Scientist: The target is a helix-turn-helix domain from Pasteurellaceae: MRISDRLKQILGVKGMSIKEFSELTGISYRSAMNYLNERRYPNVEGLVKIHKALGIGITWLLTGKGVMFQSTM

The starting antibody Fv, numbered sequentially along each chain, is: VH: EVQLQQSGAELVRPGASVKLSCTASGFTITDAAMHWVKQRPEQGLEWIGRILFANGNTRYAPKFQDKATITADTSSNTAYLQLSSLTSEDTAVYYCTRADYKNGLLLDYWGQGTTLTVSS VL: DIQMTQTTSSLSASLGDRVTISCRASQDIGIALNWYQQKPDGTVKLLIYYTSNLASGVPSRFSGSGSGTDYSLTISNLEQEDIATYFCQQNLDYPLTFGGGTKVEIK

Backbone model:
């Protein structure tokens, strides 16, 4: 399962549109689309934005191991 | 194999309510959403809304917020579309269609459609 | 709301023809444009997602292109089973919206 597949899973679990994902994370919708369509992988700043906005476990996003949602507190 | 089986055709009077059903099989429904789409002759396809099976959260198109109620029963793998205060404009075929999380928010499997006729 | 427009409601073509169906969005939707096929019996299936990706099991004679507000679906070699109505749909934002459809007939 690829990083792009896990990103799609985030959208599905949260029931959010691509635009809503972009607004919540601060990632431009062009970058978000590139990640979802496997044009590019998220860089460190993108991973931090996703983690901070949605509580996503970075290890899970990158590897599929661990938990999808982590507490950010 | 993924299957979405919709309830049978309905003939109802103006002013009544109706509840249409869509029973899913062949996938883990808590990893998916169910969407509802209306099709009138010559009007094309209109998205009504969707429900997330895992938590029951709904989203509606603005024009259907006071017309439609989407619910689900995960124990029976079934989603429901309830339409209230029926008028002739509600005469249509109604489709359920799924969005599996693994495929993003893509409507990749569609039910066979349920014909609703509203007639006095 | 994002409005999707297919100005051609029907077209006729011969077997083997290249057929192009157009779709326009009311605003820039990037790659967030999908195509669906509805057969005469009412059966609907996803054909193309994110502008140009073929869905599973879709023949390679189908292709999609476009960007910004202008999109197209092409059937490179029209076959009998391609008699259907084709809808574009955006999934950039809620509410999800469809074009009005383009019916393809063989004549």
């Amino acid at each position: 399962m690829r990083i792009s597949d896990r990103l799609k899973q985030i959208l599905g679990v949260k029931g959010m549109s691509i635009k809503e994902f972009s607004e919540l994370t601060g990632i431009s919708y062009r970058s978000a689309m590139n990640y979802l369509n496997e044009r590019r992988y998220p860089n460190v700043e993108g991973l931090v934005k996703i983690h901070k906005a949605l509580g996503i476990g970075i290890t899970w996003l990158l590897t599929g191991k661990g938990v999808m949602f982590q507490s950010t507190m | 194999e993924v299957q979405l089986q919709q309830s049978g055709a309905e003939l109802v009077r103006p002013g009544a309510s109706v509840k249409l059903s869509c029973t899913a099989s062949g996938f883990t429904i808590t990893d998916a959403a169910m969407h509802w789409v209306k099709q009138r002759p010559e009007q094309g396809l209109e998205w009504i809304g969707r429900i997330l099976f895992a938590n029951g959260n709904t989203r509606y198109a603005p024009k259907f917020q006071d017309k439609a109620t989407i619910t689900a029963d995960t124990s029976s793998n079934t989603a429901y579309l309830q339409l209230s205060s029926l008028t002739s404009e509600d005469t249509a075929v109604y489709y359920c269609t799924r969005a599996d999380y693994k495929n993003g928010l893509l409507l990749d499997y569609w039910g066979q459609g349920t014909t609703l006729t509203v007639s006095s | 709301d994002i409005q999707m427009t297919q100005t051609t409601s029907s077209l006729s073509a011969s077997l083997g023809d290249r057929v192009t169906i157009s779709c326009r969005a009311s605003q820039d939707i990037g790659i967030a444009l999908n195509w669906y096929q509805q057969k005469p019996d009412g059966t609907v299936k996803l054909l193309i997602y994110y502008t140009s990706n073929l869905a599973s099991g879709v023949p390679s004679r189908f292709s999609g292109s476009g960007s910004g507000t202008d999109y197209s679906l092409t059937i490179s070699n029209l076959e009998q089973e391609d008699i259907a109505t084709y809808f574009c749909q955006q999934n950039l934002d809620y509410p999800l919206t469809f074009g009005g459809g383009t019916k393809v007939e063989i004549k």

Colleague: All structures and outcomes here are computed predictions, and none is a measurement.

Scientist: With H: and L: marking the antibody's heavy and light chains, and target residues unprefixed, the first variant is H:Tyr101→Phe, L:Asp93→Arg and L:Tyr94→Ser. What do the original residues touch?

Colleague: H:Tyr101 rests on Gln9, Gly12 and Val13. L:Asp93 hydrogen-bonds to Ser17 and forms a salt bridge with Lys19. L:Tyr94 covers Gly15, Met16, Ser17 and Glu20, hydrogen-bonding to the Gly15 backbone. The variant ranks far worse, with no reliable pose. Placing a positive charge beside Lys19 and removing a ring are both plausible causes.

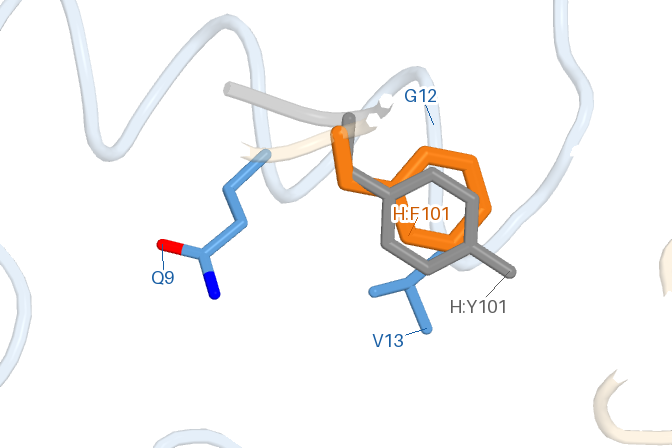
H:Tyr101→Phe is overlaid on the earlier pose near Gln9, Gly12 and Val13, with the old side chain gray, the new orange and target residues blue. Only one of the repeated predictions is pictured each time, with dashes for its possible hydrogen bonds; the description keeps to bonds found in a majority of the models.

Scientist: What about H:Tyr101→Ile and L:Tyr94→Phe, with L:Asn91→Ile at a position that grazes Ile18?

Colleague: The calculation disfavors it. H:Ile101 misses Gln9, L:Ile91 still only grazes Ile18, and L:Phe94 loses Gly15. The missing hydroxyl may matter, since phenylalanine cannot make that hydrogen bond, but no substitution is isolated.

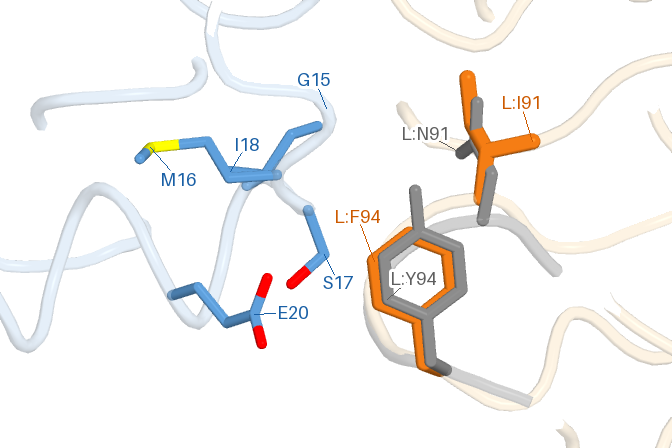
L:Tyr94→Phe and L:Asn91→Ile are shown with Gly15, Ser17, Ile18 and Glu20.

Scientist: And H:Leu52→Asn, H:Tyr101→Glu and H:Asn103→Asp?

Colleague: H:Leu52 lies against Gly15, and H:Asn103 brushes Lys8. This variant is predicted to bind much more weakly. H:Asp103 gains a salt bridge to Lys8, but the other new residues hardly touch the target. H:Arg50 and L:Tyr94 lose their hydrogen bonds to Gly15, and new ones from H:Asn55 and H:Arg59 apparently cannot compensate.

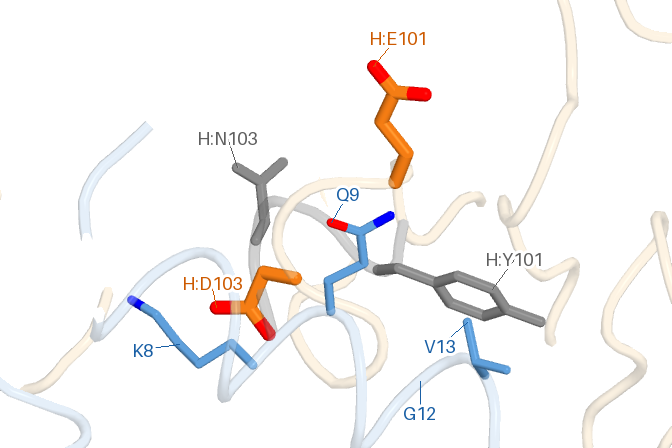
H:Tyr101→Glu and H:Asn103→Asp appear beside Lys8, Gln9, Gly12 and Val13.

Scientist: Suppose H:Tyr101→Ile comes with H:Gly104→Asn and L:Asn53→Asp.

Colleague: H:Gly104 only skims Lys8, and L:Asn53 skims Asn37. The result is inferior by the score. H:Ile101 keeps the tyrosine's partners, and H:Asn104 adds packing on Leu11 and Gly12 and a hydrogen bond to the Met16 backbone. L:Asp53 has no lasting contact, and L:Tyr94 leaves Glu20. The contacts don't clearly explain the decline.

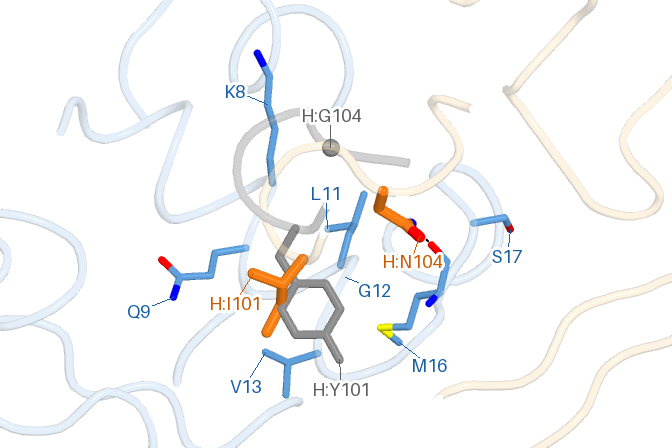
H:Tyr101→Ile and H:Gly104→Asn are drawn with Gln9, Leu11, Gly12, Val13 and Met16.

Scientist: H:Arg59, in CDR-H2, forms a salt bridge with Glu20. What does H:Arg59→Ser do alone?

Colleague: It ranks worse. Serine makes no stable contact, and H:Tyr101 slips off Gln9. Reaching Glu20 probably takes a long, positively charged side chain.

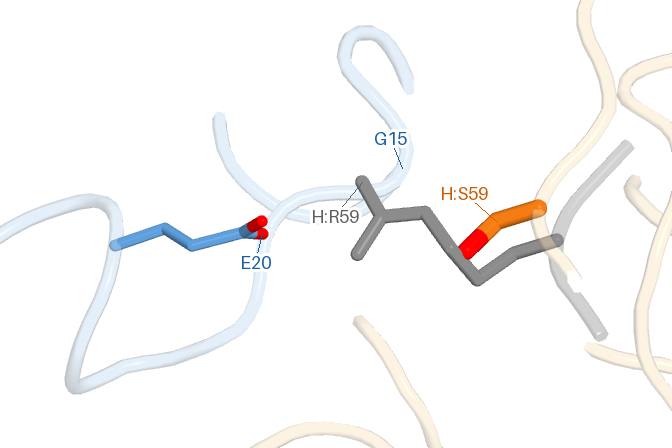
H:Arg59→Ser is shown near Gly15 and Glu20.

Scientist: How does H:Tyr101→His fare, where CDR-H3 meets the helix bearing Gln9, Gly12 and Val13?

Colleague: It is predicted to bind more tightly and becomes the working design. Histidine gives up Gln9, keeps Gly12 and Val13, and hydrogen-bonds to the Gly12 backbone. Glycine leaves the helix backbone exposed, which may suit a compact polar side chain.

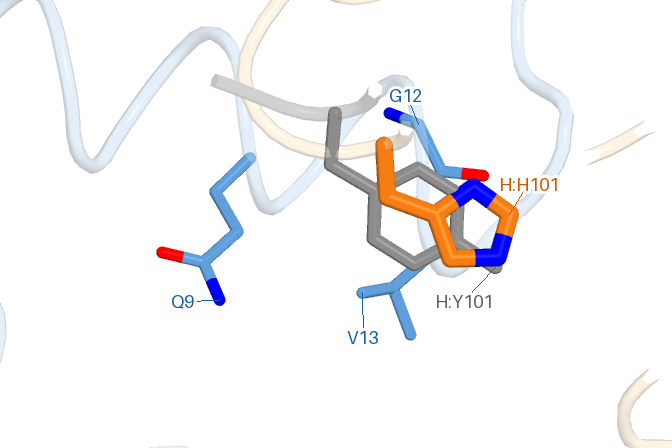
H:Tyr101→His is shown against Gln9, Gly12 and Val13.

Scientist: On that background, what about H:Gly104→Asp? The glycine lightly touches Lys8, Leu11 and Gly12.

Colleague: The calculation strongly disfavors it and finds no dependable pose. The loop may need glycine's small size or its freedom to adopt unusual backbone angles.

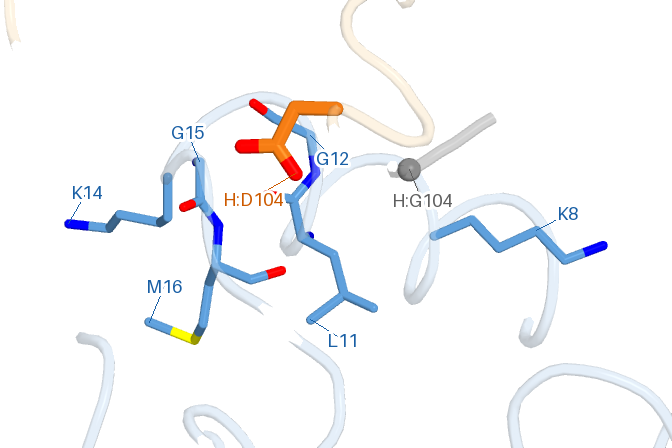
H:Gly104→Asp is overlaid on the earlier pose near Lys8, Leu11 and Gly12.

Scientist: L:Asp93, in CDR-L3, pairs with Lys19 and Ser17 but sits near the like charge of Glu20. What of L:Asp93→Glu?

Colleague: It ranks about the same, so aspartate stays. Glutamate keeps the packing and salt bridge with Lys19, while shedding both the Ser17 hydrogen bond and the closeness to Glu20. That loss and that relief may cancel.

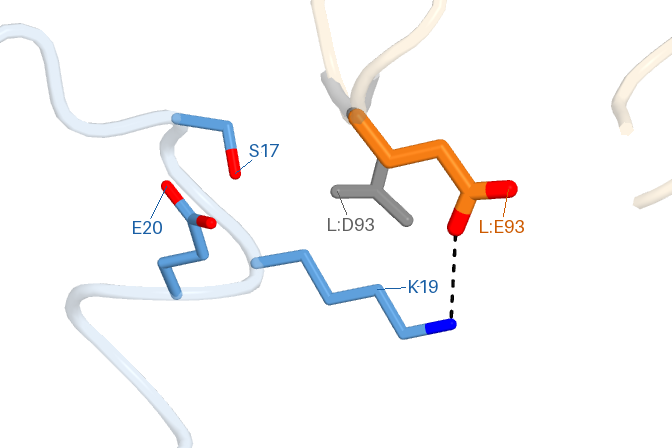
L:Asp93→Glu appears with Ser17, Lys19 and Glu20.

Scientist: What happens with H:Asn103→Gln, H:Gly104→Asp and L:Asp28→Gly together?

Colleague: The two heavy-chain residues make only glancing contacts, while L:Asp28 has a backbone hydrogen bond to Tyr29 and a salt bridge with Arg30. The variant is far inferior by the score, and its pose is uncertain. H:Gly104→Asp does comparable harm alone, so we learn little about the others.

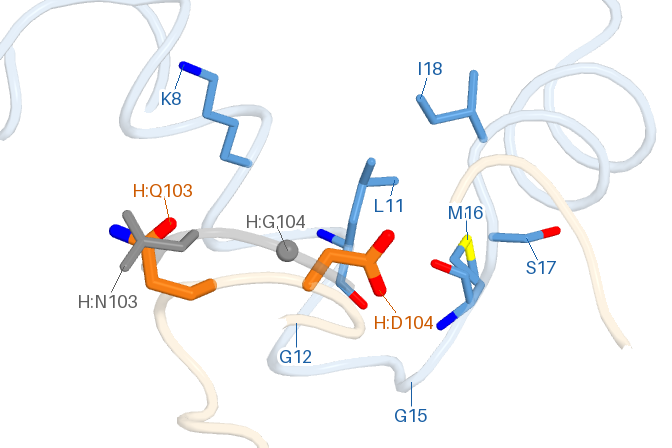
H:Gly104→Asp and H:Asn103→Gln are shown near Lys8, Leu11 and Gly12.

Scientist: In CDR-L1, L:Ile31 sits against Met33 and Asn37. How about L:Ile31→Phe?

Colleague: The calculation favors it, and it joins the working design. The ring lies against Arg39 instead, while L:Ala32 picks up Met33 and L:Tyr50 picks up Met33 and Leu36. The gain may come from neighboring residues settling onto this hydrophobic patch.

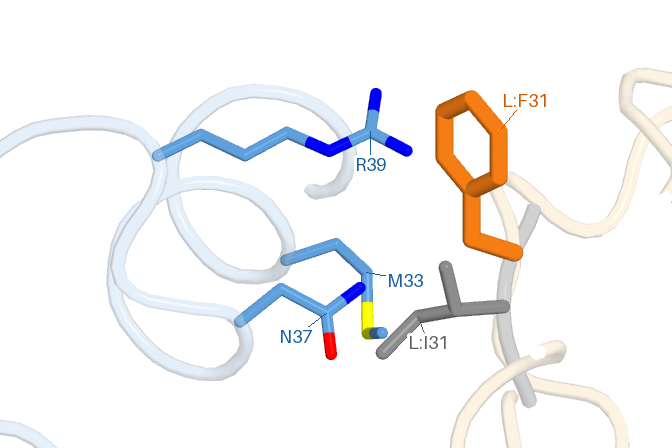
L:Ile31→Phe is drawn with Met33, Asn37 and Arg39.

Scientist: With that phenylalanine in place, what does H:Gly104→Asp do?

Colleague: The glycine now shares a backbone-to-backbone hydrogen bond with Lys8. Replacing it is predicted to weaken binding greatly. Aspartate makes a salt bridge with Lys8, but the backbone bond disappears, H:Leu105 shifts from Ser17 toward Leu11 and Gly12, and L:Tyr94 stops packing on Gly15. The charge pair seems not to repay the disturbed fit.

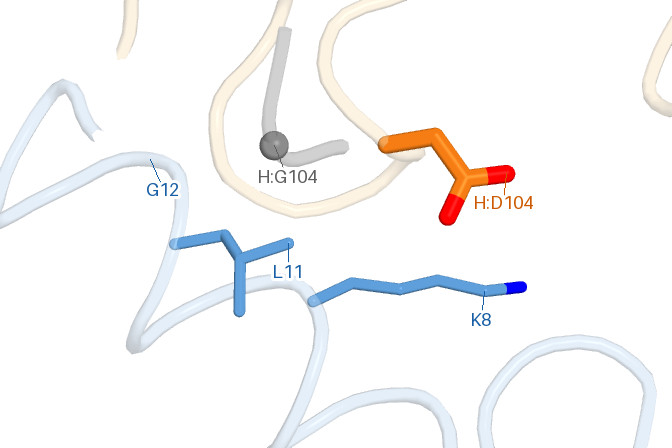
H:Gly104→Asp is shown beside Lys8, Leu11 and Gly12.

Scientist: Consider H:Asn103→Tyr, L:Asp28→Glu and L:Leu92→Phe.

Colleague: H:Asn103 brushes Lys8, and L:Asp28 holds Tyr29 and Arg30. L:Leu92 contacts Ile18, Lys19 and Tyr29, with backbone hydrogen bonds to the first two. The variant is superior by the score, so all three carry forward. L:Phe92 keeps those contacts and adds Met33, whereas H:Tyr103 remains peripheral and L:Glu28 disengages. L:Phe31 moves from Arg39 to Lys8 and Ile18, and L:Ala32 and L:Tyr50 release Met33. Fuller aromatic packing could explain the gain, though no single substitution can take the credit.

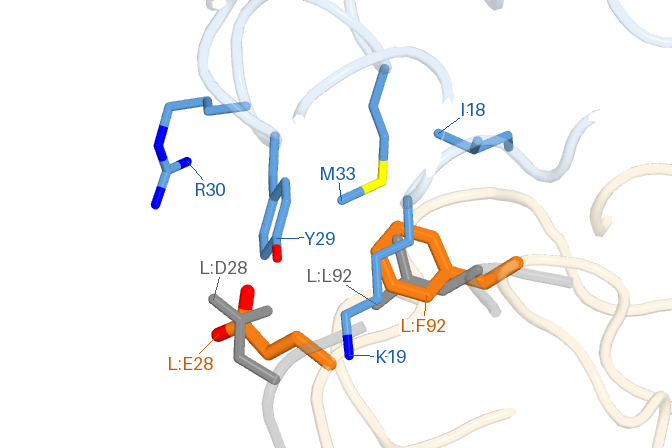
L:Leu92→Phe and L:Asp28→Glu appear with Ile18, Lys19, Tyr29, Arg30 and Met33.

Scientist: L:Gly30 makes only faint contact with Met33. What about L:Gly30→Ser?

Colleague: It ranks much worse. Serine just grazes Tyr29 and Met33, while adjacent L:Phe31 loses Lys8, Ile18 and Leu36. Glycine probably permits the loop shape that seats the ring.

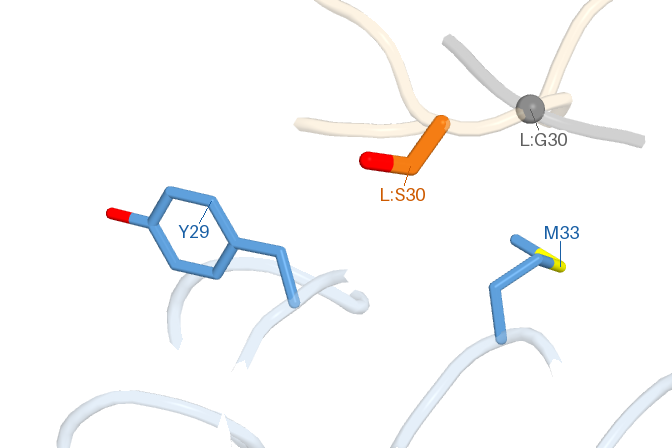
L:Gly30→Ser is shown near Tyr29 and Met33.

Scientist: And H:His101→Ile, where histidine packs on Gly12 and Val13 and bonds to the Gly12 backbone?

Colleague: Predicted binding is weaker. Isoleucine keeps the packing without the hydrogen bond, and L:Phe31 loses Met33. A branched, nonpolar side chain may be a poor match for this exposed backbone.

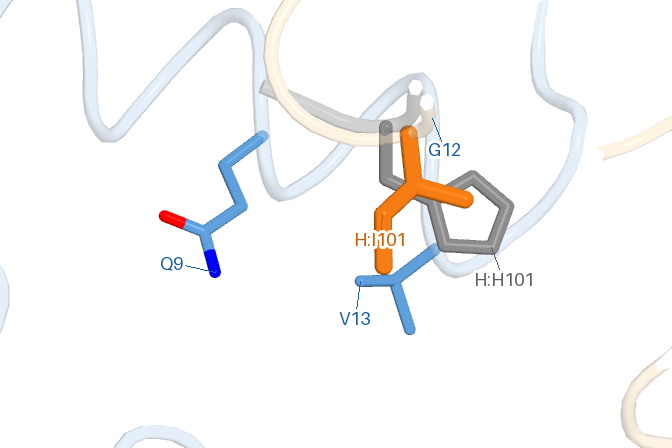
H:His101→Ile is drawn against Gln9, Gly12 and Val13.

Scientist: How does H:His101→Asn compare at the same site?

Colleague: It is about level by the score, and histidine stays. Asparagine also packs on Gly12 and Val13 without the hydrogen bond, so that bond alone cannot explain histidine's advantage over isoleucine. Modest size and polarity look like the shared virtues.

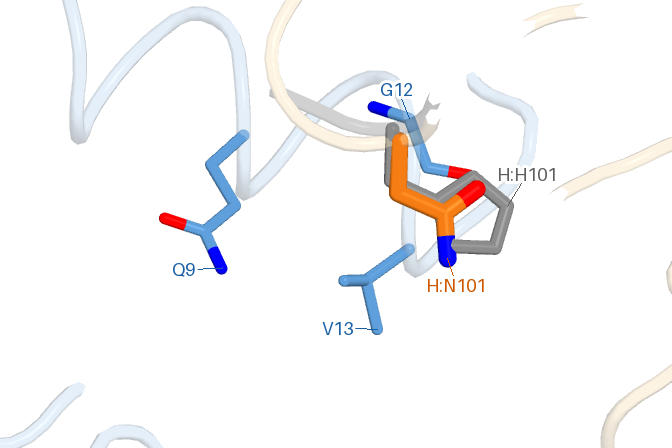
H:His101→Asn appears beside Gln9, Gly12 and Val13.

Scientist: H:Leu52, in CDR-H2, rests on Gly15. What does H:Leu52→Phe give?

Colleague: It is heavily disfavored by the calculation. The ring adds Lys14, but H:Leu105 loses Gly15 and L:Phe31 loses Lys8 and Ile18. Extra bulk here may tilt the antibody and loosen packing elsewhere.

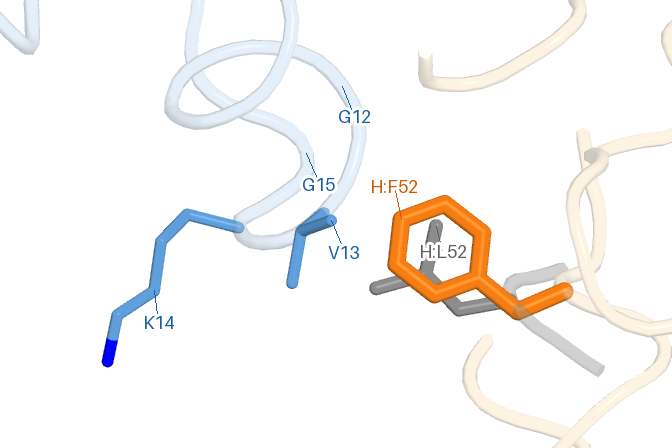
H:Leu52→Phe is shown with Gly12, Val13, Lys14 and Gly15.

Scientist: What about L:Tyr50→His, where the CDR-L2 tyrosine lies along Lys8?

Colleague: That ranks worse. Histidine merely brushes Asn37, H:Gly104 loses its backbone bond to Lys8, and L:Phe31 trades Lys8 and Ile18 for Arg39. The larger ring probably helps organize the contacts around Lys8.

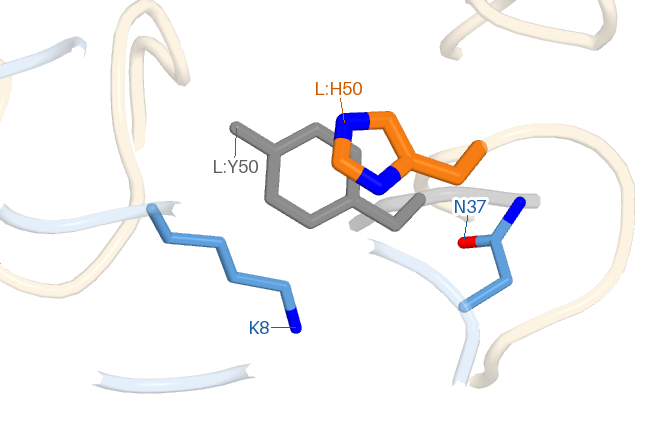
L:Tyr50→His is drawn near Lys8 and Asn37.

Scientist: Which design comes out best overall?

Colleague: The one carrying H:Tyr101→His, H:Asn103→Tyr, L:Asp28→Glu, L:Ile31→Phe and L:Leu92→Phe. It ranks far better than the start, with a confidently predicted interface. Its sequence is: VH: EVQLQQSGAELVRPGASVKLSCTASGFTITDAAMHWVKQRPEQGLEWIGRILFANGNTRYAPKFQDKATITADTSSNTAYLQLSSLTSEDTAVYYCTRADHKYGLLLDYWGQGTTLTVSS VL: DIQMTQTTSSLSASLGDRVTISCRASQEIGFALNWYQQKPDGTVKLLIYYTSNLASGVPSRFSGSGSGTDYSLTISNLEQEDIATYFCQQNFDYPLTFGGGTKVEIK

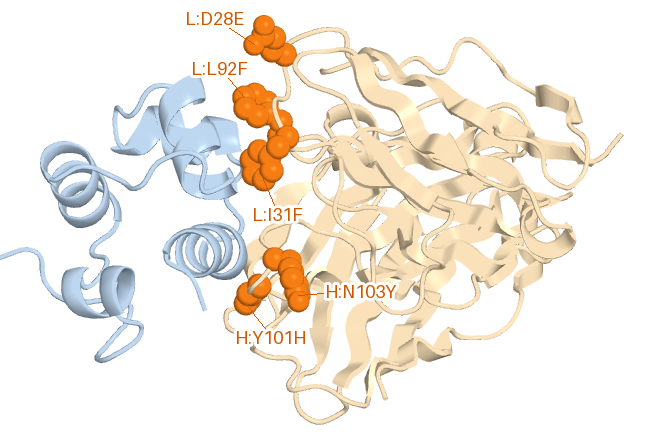
The whole final complex has the target pale blue, the binder pale orange and side chains that differ from the start as orange spheres.

Scientist: So what does this target want from a binder?

Colleague: The predictions favor aromatic packing on one side of the site. L:Phe31 spans Lys8, Ile18, Met33, Leu36 and Asn37, and L:Tyr50 flanks Lys8. L:Phe92 covers Tyr29 and Met33 while its backbone bonds to Ile18 and Lys19.

On the other side, they favor a close fit around the target's Gly15 loop, with H:Leu52 and H:Leu105 packing against it and H:Arg50 and L:Tyr94 hydrogen-bonding to its backbone. Over Gly12 and Val13, they prefer histidine or asparagine at H:101. Charges are matched by H:Arg59 opposite Glu20 and either acid at L:93 opposite Lys19.

They favor keeping H:Gly104 and L:Gly30, whose importance is easy to miss from contacts alone. Avoid phenylalanine at H:52, isoleucine at H:101, serine at H:59 and histidine at L:50, and do not trade the fit of CDR-H3 for a salt bridge to Lys8.